The target was a DUF4136 domain-containing protein from Mucilaginibacter.

Target sequence: MLAACGTMGQIGDSVRFSTSTAKLESALDSLYKNYPEYKIPATWAKYKSSIVKASPFTEDKFFYFKSNPEELYYVVLINDSVMTDDSARTRLAIRAVNRGSDKWILESGLDNDEEEAVIKRFDDEIVSKLRVYTKSKVLKEE

Starting minibinder sequence: EESLAEKIKGKKEKALEDLKKESDPEKIMEIILDFFNRAEIARLILRNQSDDEESEKEIEAVLEIAKEFSSELKSILKSLQ

Folding the sequences together gives this model.
Amino acid sequence: MLAACGTMGQIGDSVRFSTSTAKLESALDSLYKNYPEYKIPATWAKYKSSIVKASPFTEDKFFYFKSNPEELYYVVLINDSVMTDDSARTRLAIRAVNRGSDKWILESGLDNDEEEAVIKRFDDEIVSKLRVYTKSKVLKEE
Amino acid sequence: EESLAEKIKGKKEKALEDLKKESDPEKIMEIILDFFNRAEIARLILRNQSDDEESEKEIEAVLEIAKEFSSELKSILKSLQ
């Protein structure tokens, strides 16, 4: 039942890293330093205004892709280790995408091919680079 | 008939009730994250529908419910450990 409702407000499965939140944040800093094109451009900054953080366990992250198609990913960094002391575990989850309008596209607004493309782009361009910067295996839920 | 904020309030009560019964840390985190995910999605749905004053009030209601959840959660997590 929860798997059938696996759209817990995210697109695809969470991507797990066996690392601390601080280390993943540092990897994100490296990503933006080496690939500034993923930073949200000024003309798209207005789309962030609808995102208001209310969870102490997540941090909002945004990744911009300038073409094929042009879109902005709203991603959350989830700190799994808040409940425990013994291991550093973090996740990234795609919450929504924006294609240049006032409306964010949620999982329910994507057909299967579109959803697969969103996930593949995130894996290919973002996750792959973060794996290098964290020097950790990416643990993907199956 | 039931507003999205009212649905989120019901989900808050259910989540808090479930947390009082749960002892597995991973399942506890899943219940917590599921609630916040649903509250965030509700706010995005409301923002997508309209930006008028009534939608803004409902968005604020959902935010307040999420803040109440966080406050009650502190008490529950303390009592579990």

All structures and effects on binding were computed, not measured.

The first design combined E26N in the binder's second helix with L73E in its third, and was predicted to bind more weakly. E26 had formed a salt bridge with target R89, and L73 had rested against target F57. The variant could not be placed reliably on the target. Losing the charge pair or putting a carboxylate beside an aromatic ring could each have been responsible. The starting sequence remained the working design.

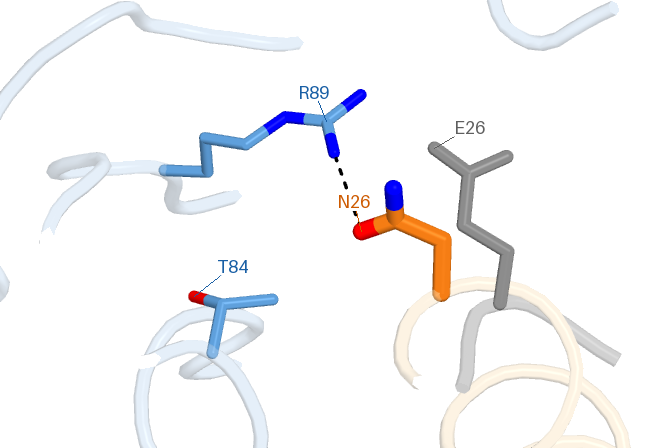
E26N near target T84 and R89, with the old side chain in gray, the new one in orange and target residues in blue. Here and below, any dashes link polar atoms that lie close in one sampled model; the description keeps to bonds found in a majority of the models.

F36Y, in the second helix, was predicted to strengthen binding. Tyrosine lay against the same target stretch as phenylalanine had, A54, S55, P56 and F57, so the local contacts did not explain the gain. Elsewhere, binder E30 gained a salt bridge with target R91 and binder E40 met target R95, while binder R47 eased off target S50. This became the working design.

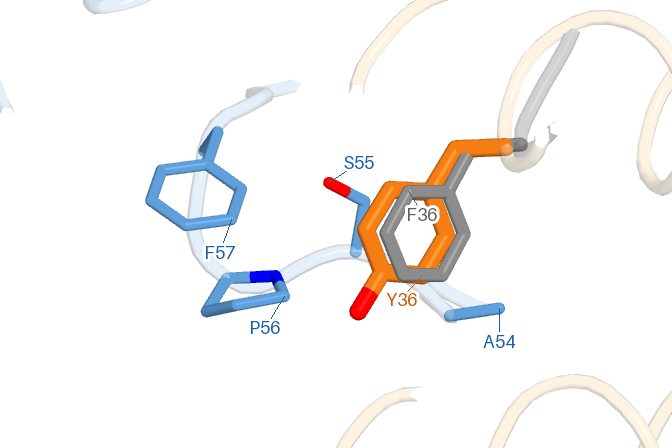
F36Y beside target A54, S55, P56 and F57.

With L44P, further along the second helix, predicted binding was much weaker. The leucine had sat against target Y74, W104 and L106, a hydrophobic patch, and no dependable binding mode emerged for the variant. Proline lacks the backbone NH needed for helical hydrogen bonding, so it probably distorted the helix as well as removing that packing. L44 stayed.

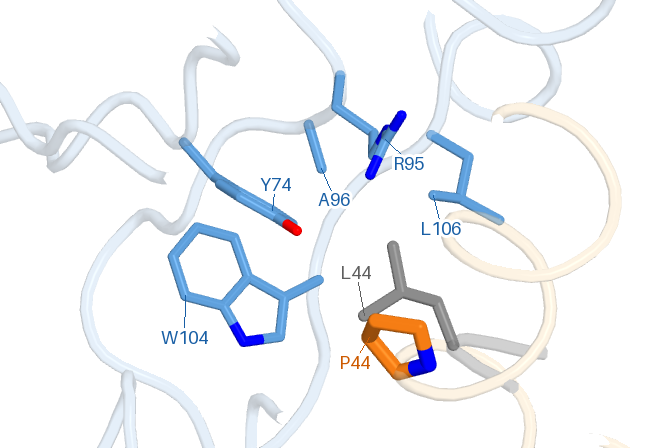
L44P laid onto the earlier design's pose, near target Y74, W104 and L106.

L44T was expected to hurt binding and was not kept. Threonine still touched target L106 but no longer reached Y74 or W104, and a new salt bridge between binder E40 and target R95 did not make up the difference. A short, partly polar side chain seemed to cover this patch less well than leucine.

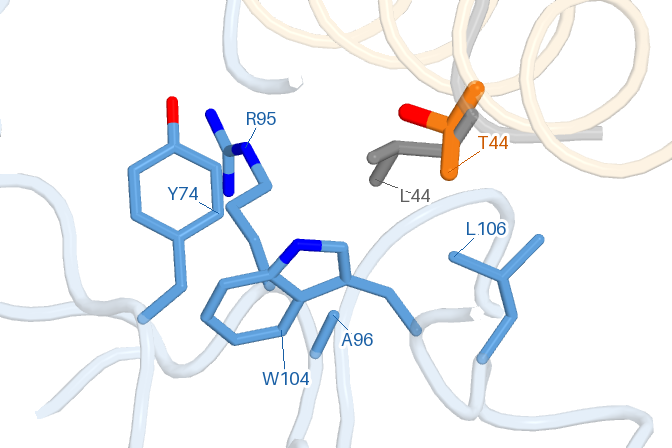
L44T with target Y74, R95, W104 and L106.

E26Y left predicted binding about the same. Tyrosine gave up the salt bridge to target R89, instead lying against target T84 and R89 and hydrogen bonding to D86. The neighboring binder residue, P25, moved from target M83 to T84. The salt bridge thus appeared replaceable, at least by a residue that made other contacts with this loop. The working design kept E26.

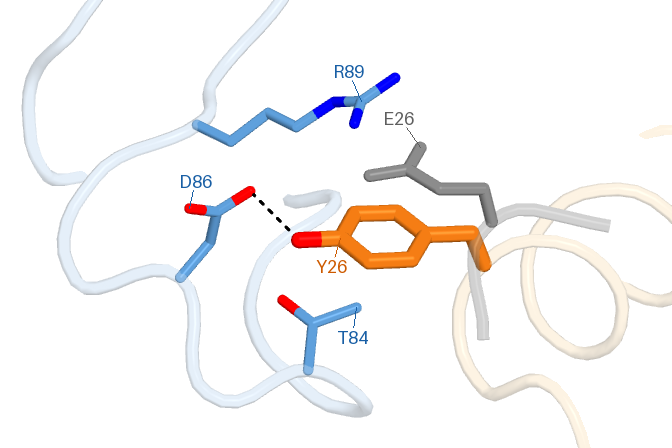
E26Y next to target T84, D86 and R89.

A design carrying E30P, in the second helix, was predicted to bind more weakly and was set aside. The salt bridge to target R91 disappeared, and proline made no lasting contact of its own, although binder R47 returned to target S50. The cost could have come from the missing charge pair, from strain in the helix, or from both.

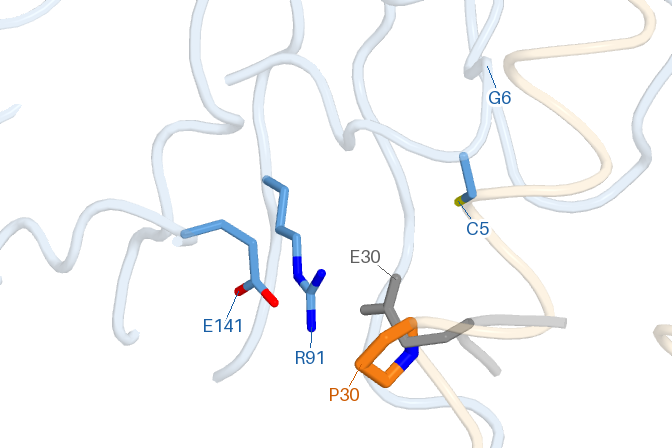
E30P with target C5, G6, R91 and E141.

Together, Y36H and L44K were predicted to weaken binding greatly. Y36 had covered target A54 through F57, and L44 had met target Y74, W104 and L106, but the new complex was too uncertain to assign contacts. Both changes made a packing residue more polar, and lysine would have brought a charge to a hydrophobic patch near target R95. Their shares of the loss could not be separated, and neither was kept.

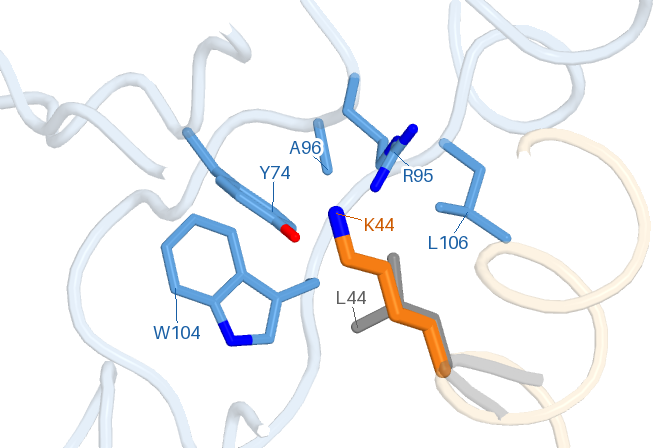
L44K laid onto the earlier design's pose, near target Y74, R95, W104 and L106.

The next design paired L33K in the second helix with L73E, and its predicted binding was much weaker. L33 had contacted target I78 and L73 target F57, whereas the variant found no convincing position on the target. Burying charged groups against such nonpolar residues means stripping away their water with little in return, which was a likely cause. Both leucines stayed.

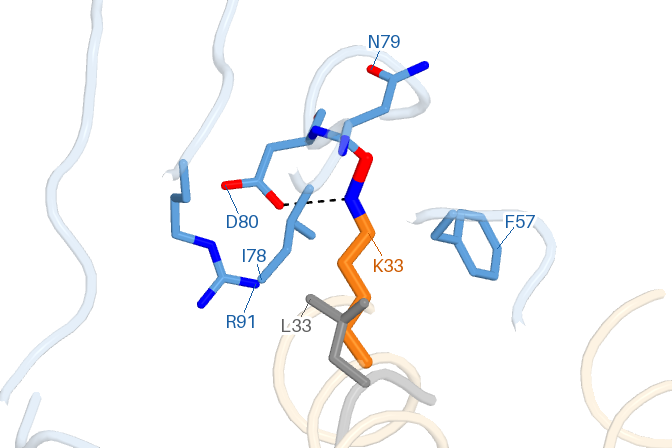
L33K near target F57, I78, D80 and R91.

L77S, near the end of the third helix, was predicted to weaken binding. Leucine had leaned on target M83, while serine had no consistent partner. Binder P25 and I28 also lost contact with M83, though binder M29 picked up target D80. L77 may have held together a small hydrophobic cluster around the target methionine, and it was retained.

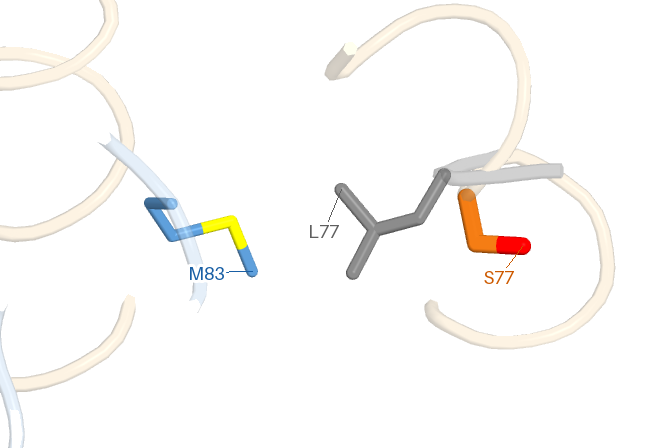
L77S beside target M83.

R47W and N48R, toward the end of the second helix, were together expected to hurt binding badly. R47 had only grazed target S50, but N48 had rested on target K103 and hydrogen bonded to the backbone of target W104. The variant gave no trustworthy arrangement. Arginine may have been too long to preserve that bond, or tryptophan too bulky for its site. The pair was dropped.

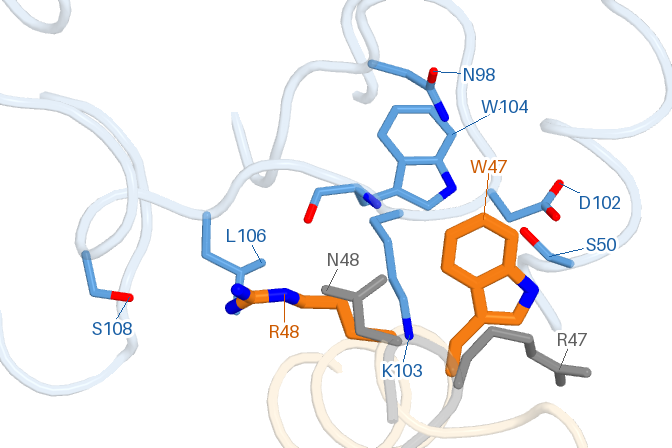
R47W and N48R with target S50, K103, W104 and L106.

With M29F and N37W, both in the second helix, predicted binding was much stronger. M29 had touched target V82 and M83, whereas phenylalanine spread across target F57, I78, D80 and V82. N37 had hydrogen bonded to target R95 and the backbone of target M8. Tryptophan exchanged those bonds for packing against target M8 and Q10 in a loop and V76, A93 and R95 in the strands. The larger rings plausibly buried more nonpolar surface, though this design alone could not divide the credit. Both changes entered the working design.

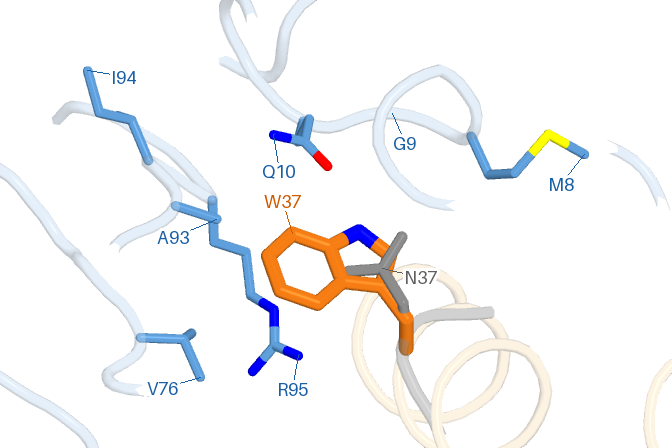
N37W among target M8, Q10, V76, A93 and R95.

R38Q with R47A made no appreciable difference to predicted binding. Both arginines had been marginal, R38 brushing target M8 and R47 target S49 and S50. Glutamine added a hydrogen bond to the backbone of target M8, and alanine made no regular contact. Unless the effects canceled, neither arginine contributed much. The working design was unchanged.

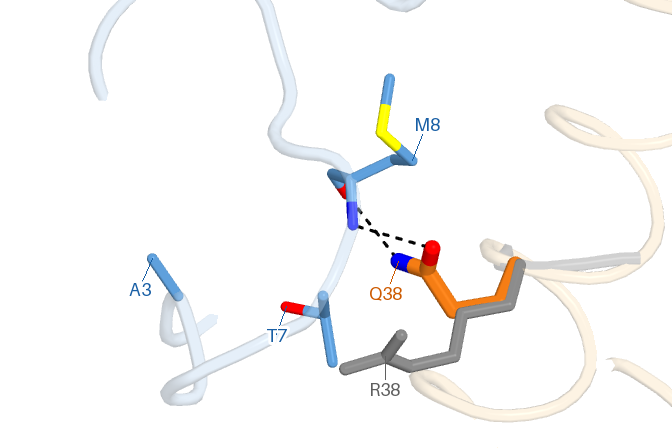
R38Q near target A3, T7 and M8.

W37Q was predicted to weaken binding. Much like the original asparagine, glutamine hydrogen bonded to target R95 and the M8 backbone, but it lost the ring's packing against target M8, Q10, V76 and A93. Binder I41 and L44 came away from target R95, while binder E40 formed a salt bridge with it and drew near the like charge of target D60. This single change suggested that broad packing at position 37 was worth more than an amide's hydrogen bonds, and W37 stayed.

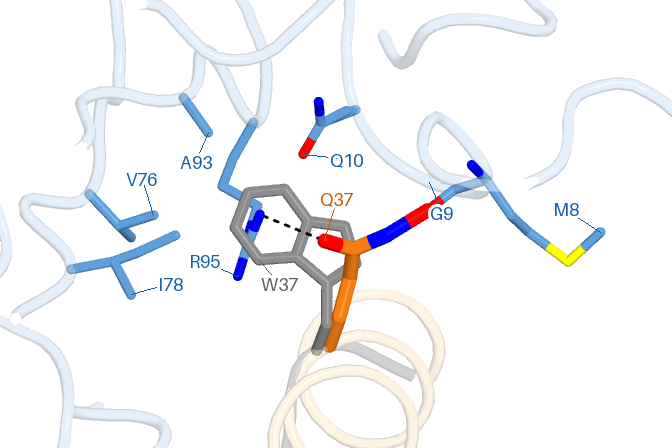
W37Q with target M8, Q10, V76, A93 and R95.

A design with E40I and R47Y, both in the second helix, was predicted to bind far more weakly. Isoleucine lay against target Y74 and R95 but could not replace the glutamate's hydrogen bond to Y74. Tyrosine reached target S50 and W104, where arginine had made little contact, while binder L44 lost target R95 and binder I45 lost target L106. Removing an acidic partner from beside a hydroxyl and an arginine was a plausible cause, but the new ring might also have disturbed its neighbors. Neither change was adopted.

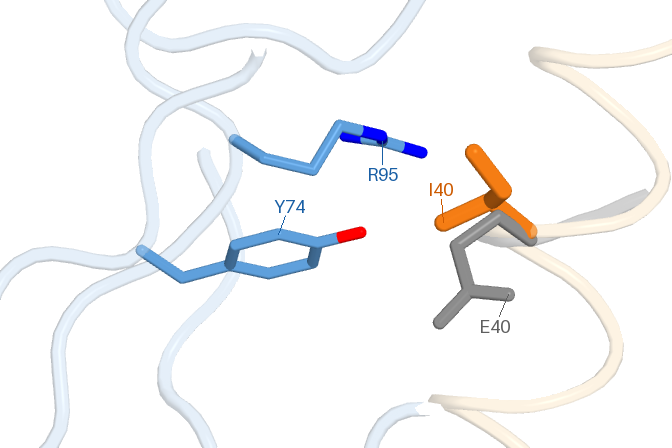
E40I beside target Y74 and R95.

F29M combined with L44I was expected to hurt binding, and the pair was not carried forward. Methionine touched target F57 and M83 but gave up the ring's contacts with I78, D80 and V82. Isoleucine met target I51 and L106, where leucine had met Y74, R95, W104 and L106. Binder W37 also slipped off target V76 and A93, and binder E40 off target R95. Packing seemed to loosen along the helix, and either change could have contributed.

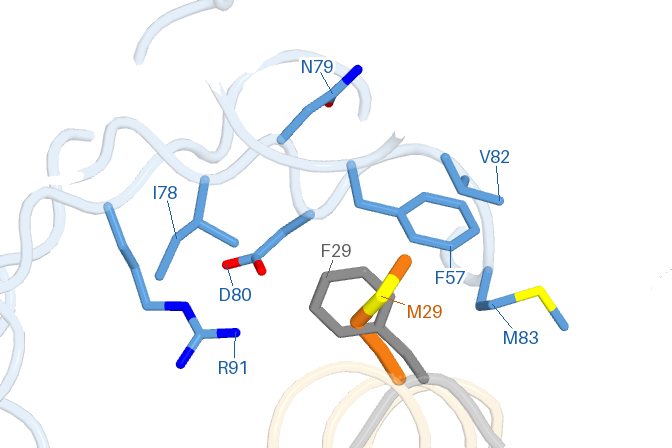
F29M near target F57, I78, D80, V82 and M83.

L44I combined with A66R, in the third helix, was predicted to strengthen binding. Here isoleucine kept target Y74, R95 and L106, losing only W104. A66 had scarcely reached target A54, whereas arginine lay against it and hydrogen bonded to the backbone of target K53 and A54. Binder E40 also took over contact with A54 from binder Y36. A long hydrogen bond donor suits exposed loop carbonyls, which made R66 the likelier source of the gain, although it was not tested alone. The working design took on both changes.

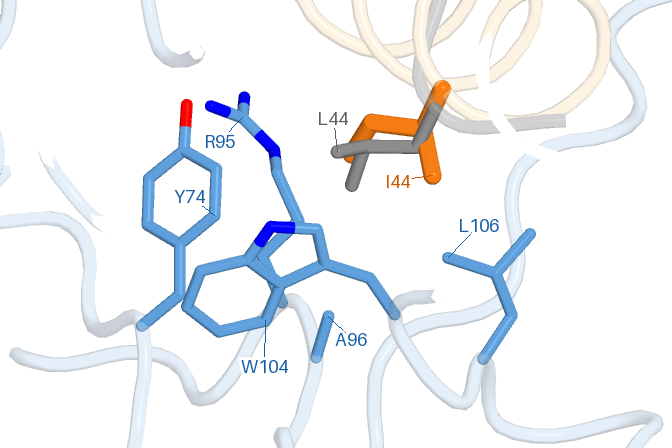
L44I with target Y74, R95, W104 and L106.

Predicted binding was essentially unchanged by I45E in the second helix and S70Y in the third. Glutamate touched target L106 as isoleucine had, and tyrosine reached target P56 and F57, where serine had made no persistent contact. Meanwhile, binder F29, R38 and I41 lost their packing against target F57, M8 and R95, respectively. The gains and losses may have offset each other, and the working design stayed as it was.

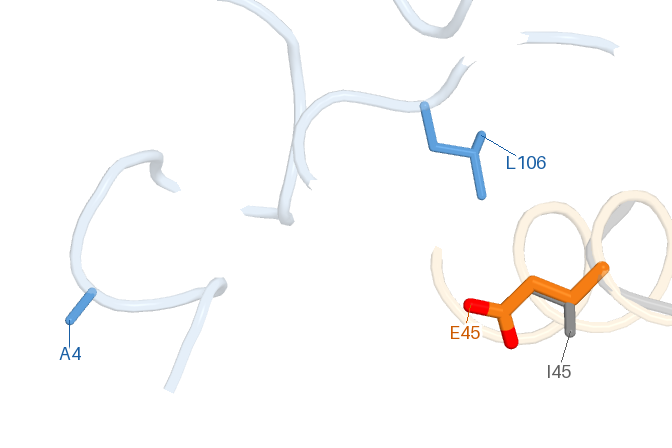
I45E near target A4 and L106.

L4I in the first helix and R43K in the second were together predicted to weaken binding sharply. Position 4 had no stable target contact before or after. Arginine had skimmed target S50, I51 and V52, and lysine only skimmed V52 and K53. Further off, binder E40 lost its hydrogen bond to target Y74 and binder R66 its packing against target A54, while binder I44 gained target I51. Those indirect losses may have mattered, but the changed residues' own contacts did not explain so large a drop. Both changes were discarded.

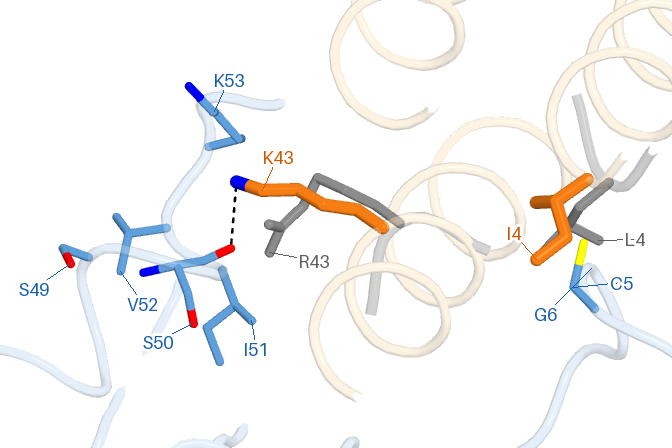
R43K and L4I with target C5, G6 and S49 through K53.

The design with E26Q and I44F was predicted to bind much more weakly and was not kept. Glutamine lost the salt bridge to target R89 and barely reached T84. Phenylalanine kept target Y74 and L106, lost R95 and added I51, A96 and W104, and the binder shifted on the target. Binder W37, I41 and R43 gained contacts, but P25, F29 and R38 came off target M83, I78 and M8, respectively. Since E26Y had given up the same salt bridge at no clear cost, an oversized ring at position 44 was a reasonable suspect, though glutamine also lacked tyrosine's compensating contacts.

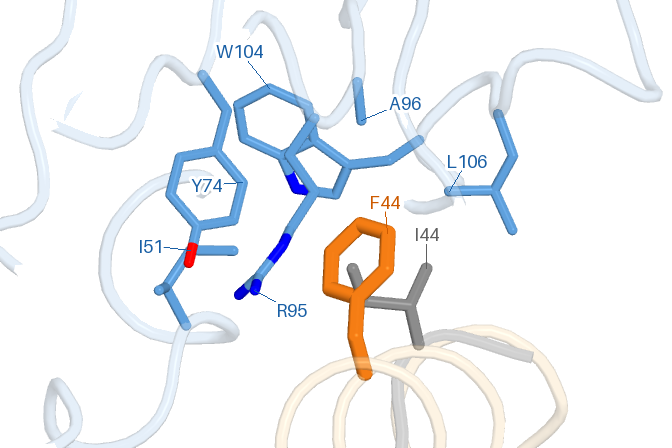
I44F among target I51, Y74, A96, W104 and L106.

The best design overall carried M29F, F36Y, N37W, L44I and A66R. It was predicted to bind far more tightly than the start, and its interface was modelled with confidence.

Final sequence: EESLAEKIKGKKEKALEDLKKESDPEKIFEIILDFYWRAEIARIILRNQSDDEESEKEIEAVLEIRKEFSSELKSILKSLQ

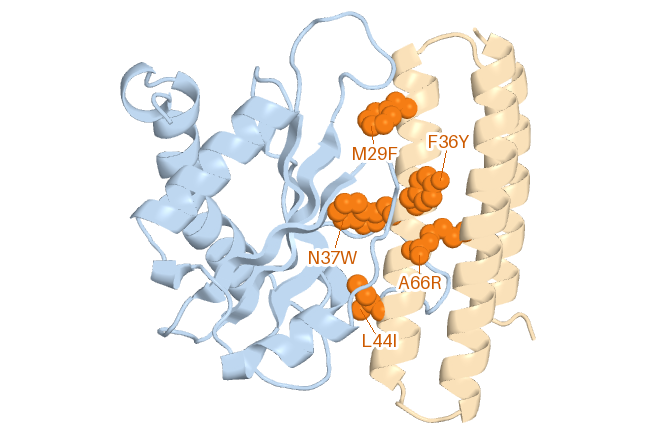
The whole final complex, with the target in pale blue, the binder in pale orange and side chains that differ from the start as orange spheres.

Against this target, the predictions favored a binder whose second helix presented a row of aromatic side chains: F29 against target F57 and the stretch from I78 to M83, Y36 along target S55 to F57, and W37 across target M8, Q10, V76, A93 and R95. Single changes supported Y36 and W37, while the case for F29 rested on paired ones. At position 44 they favored a medium aliphatic residue, leucine or isoleucine, facing target Y74 and L106. They also favored keeping binder L33, L73 and L77 hydrophobic, near target I78, F57 and M83.

Around that core, the favored designs had polar residues with specific partners, judged mostly from paired changes: binder E30 with target R91, E40 with target Y74, N48 with the backbone of target W104, and R66 with the backbone of target K53 and A54. Binder positions 26, 38, 45, 47 and 70 tolerated some substitutions, but extra contacts there brought no predicted gain. The predictions argued against proline in the second helix, small polar or charged residues in place of the core hydrophobic ones and, less certainly, an aromatic ring at position 44 or any change that broke the hydrogen bond from binder E40 to target Y74.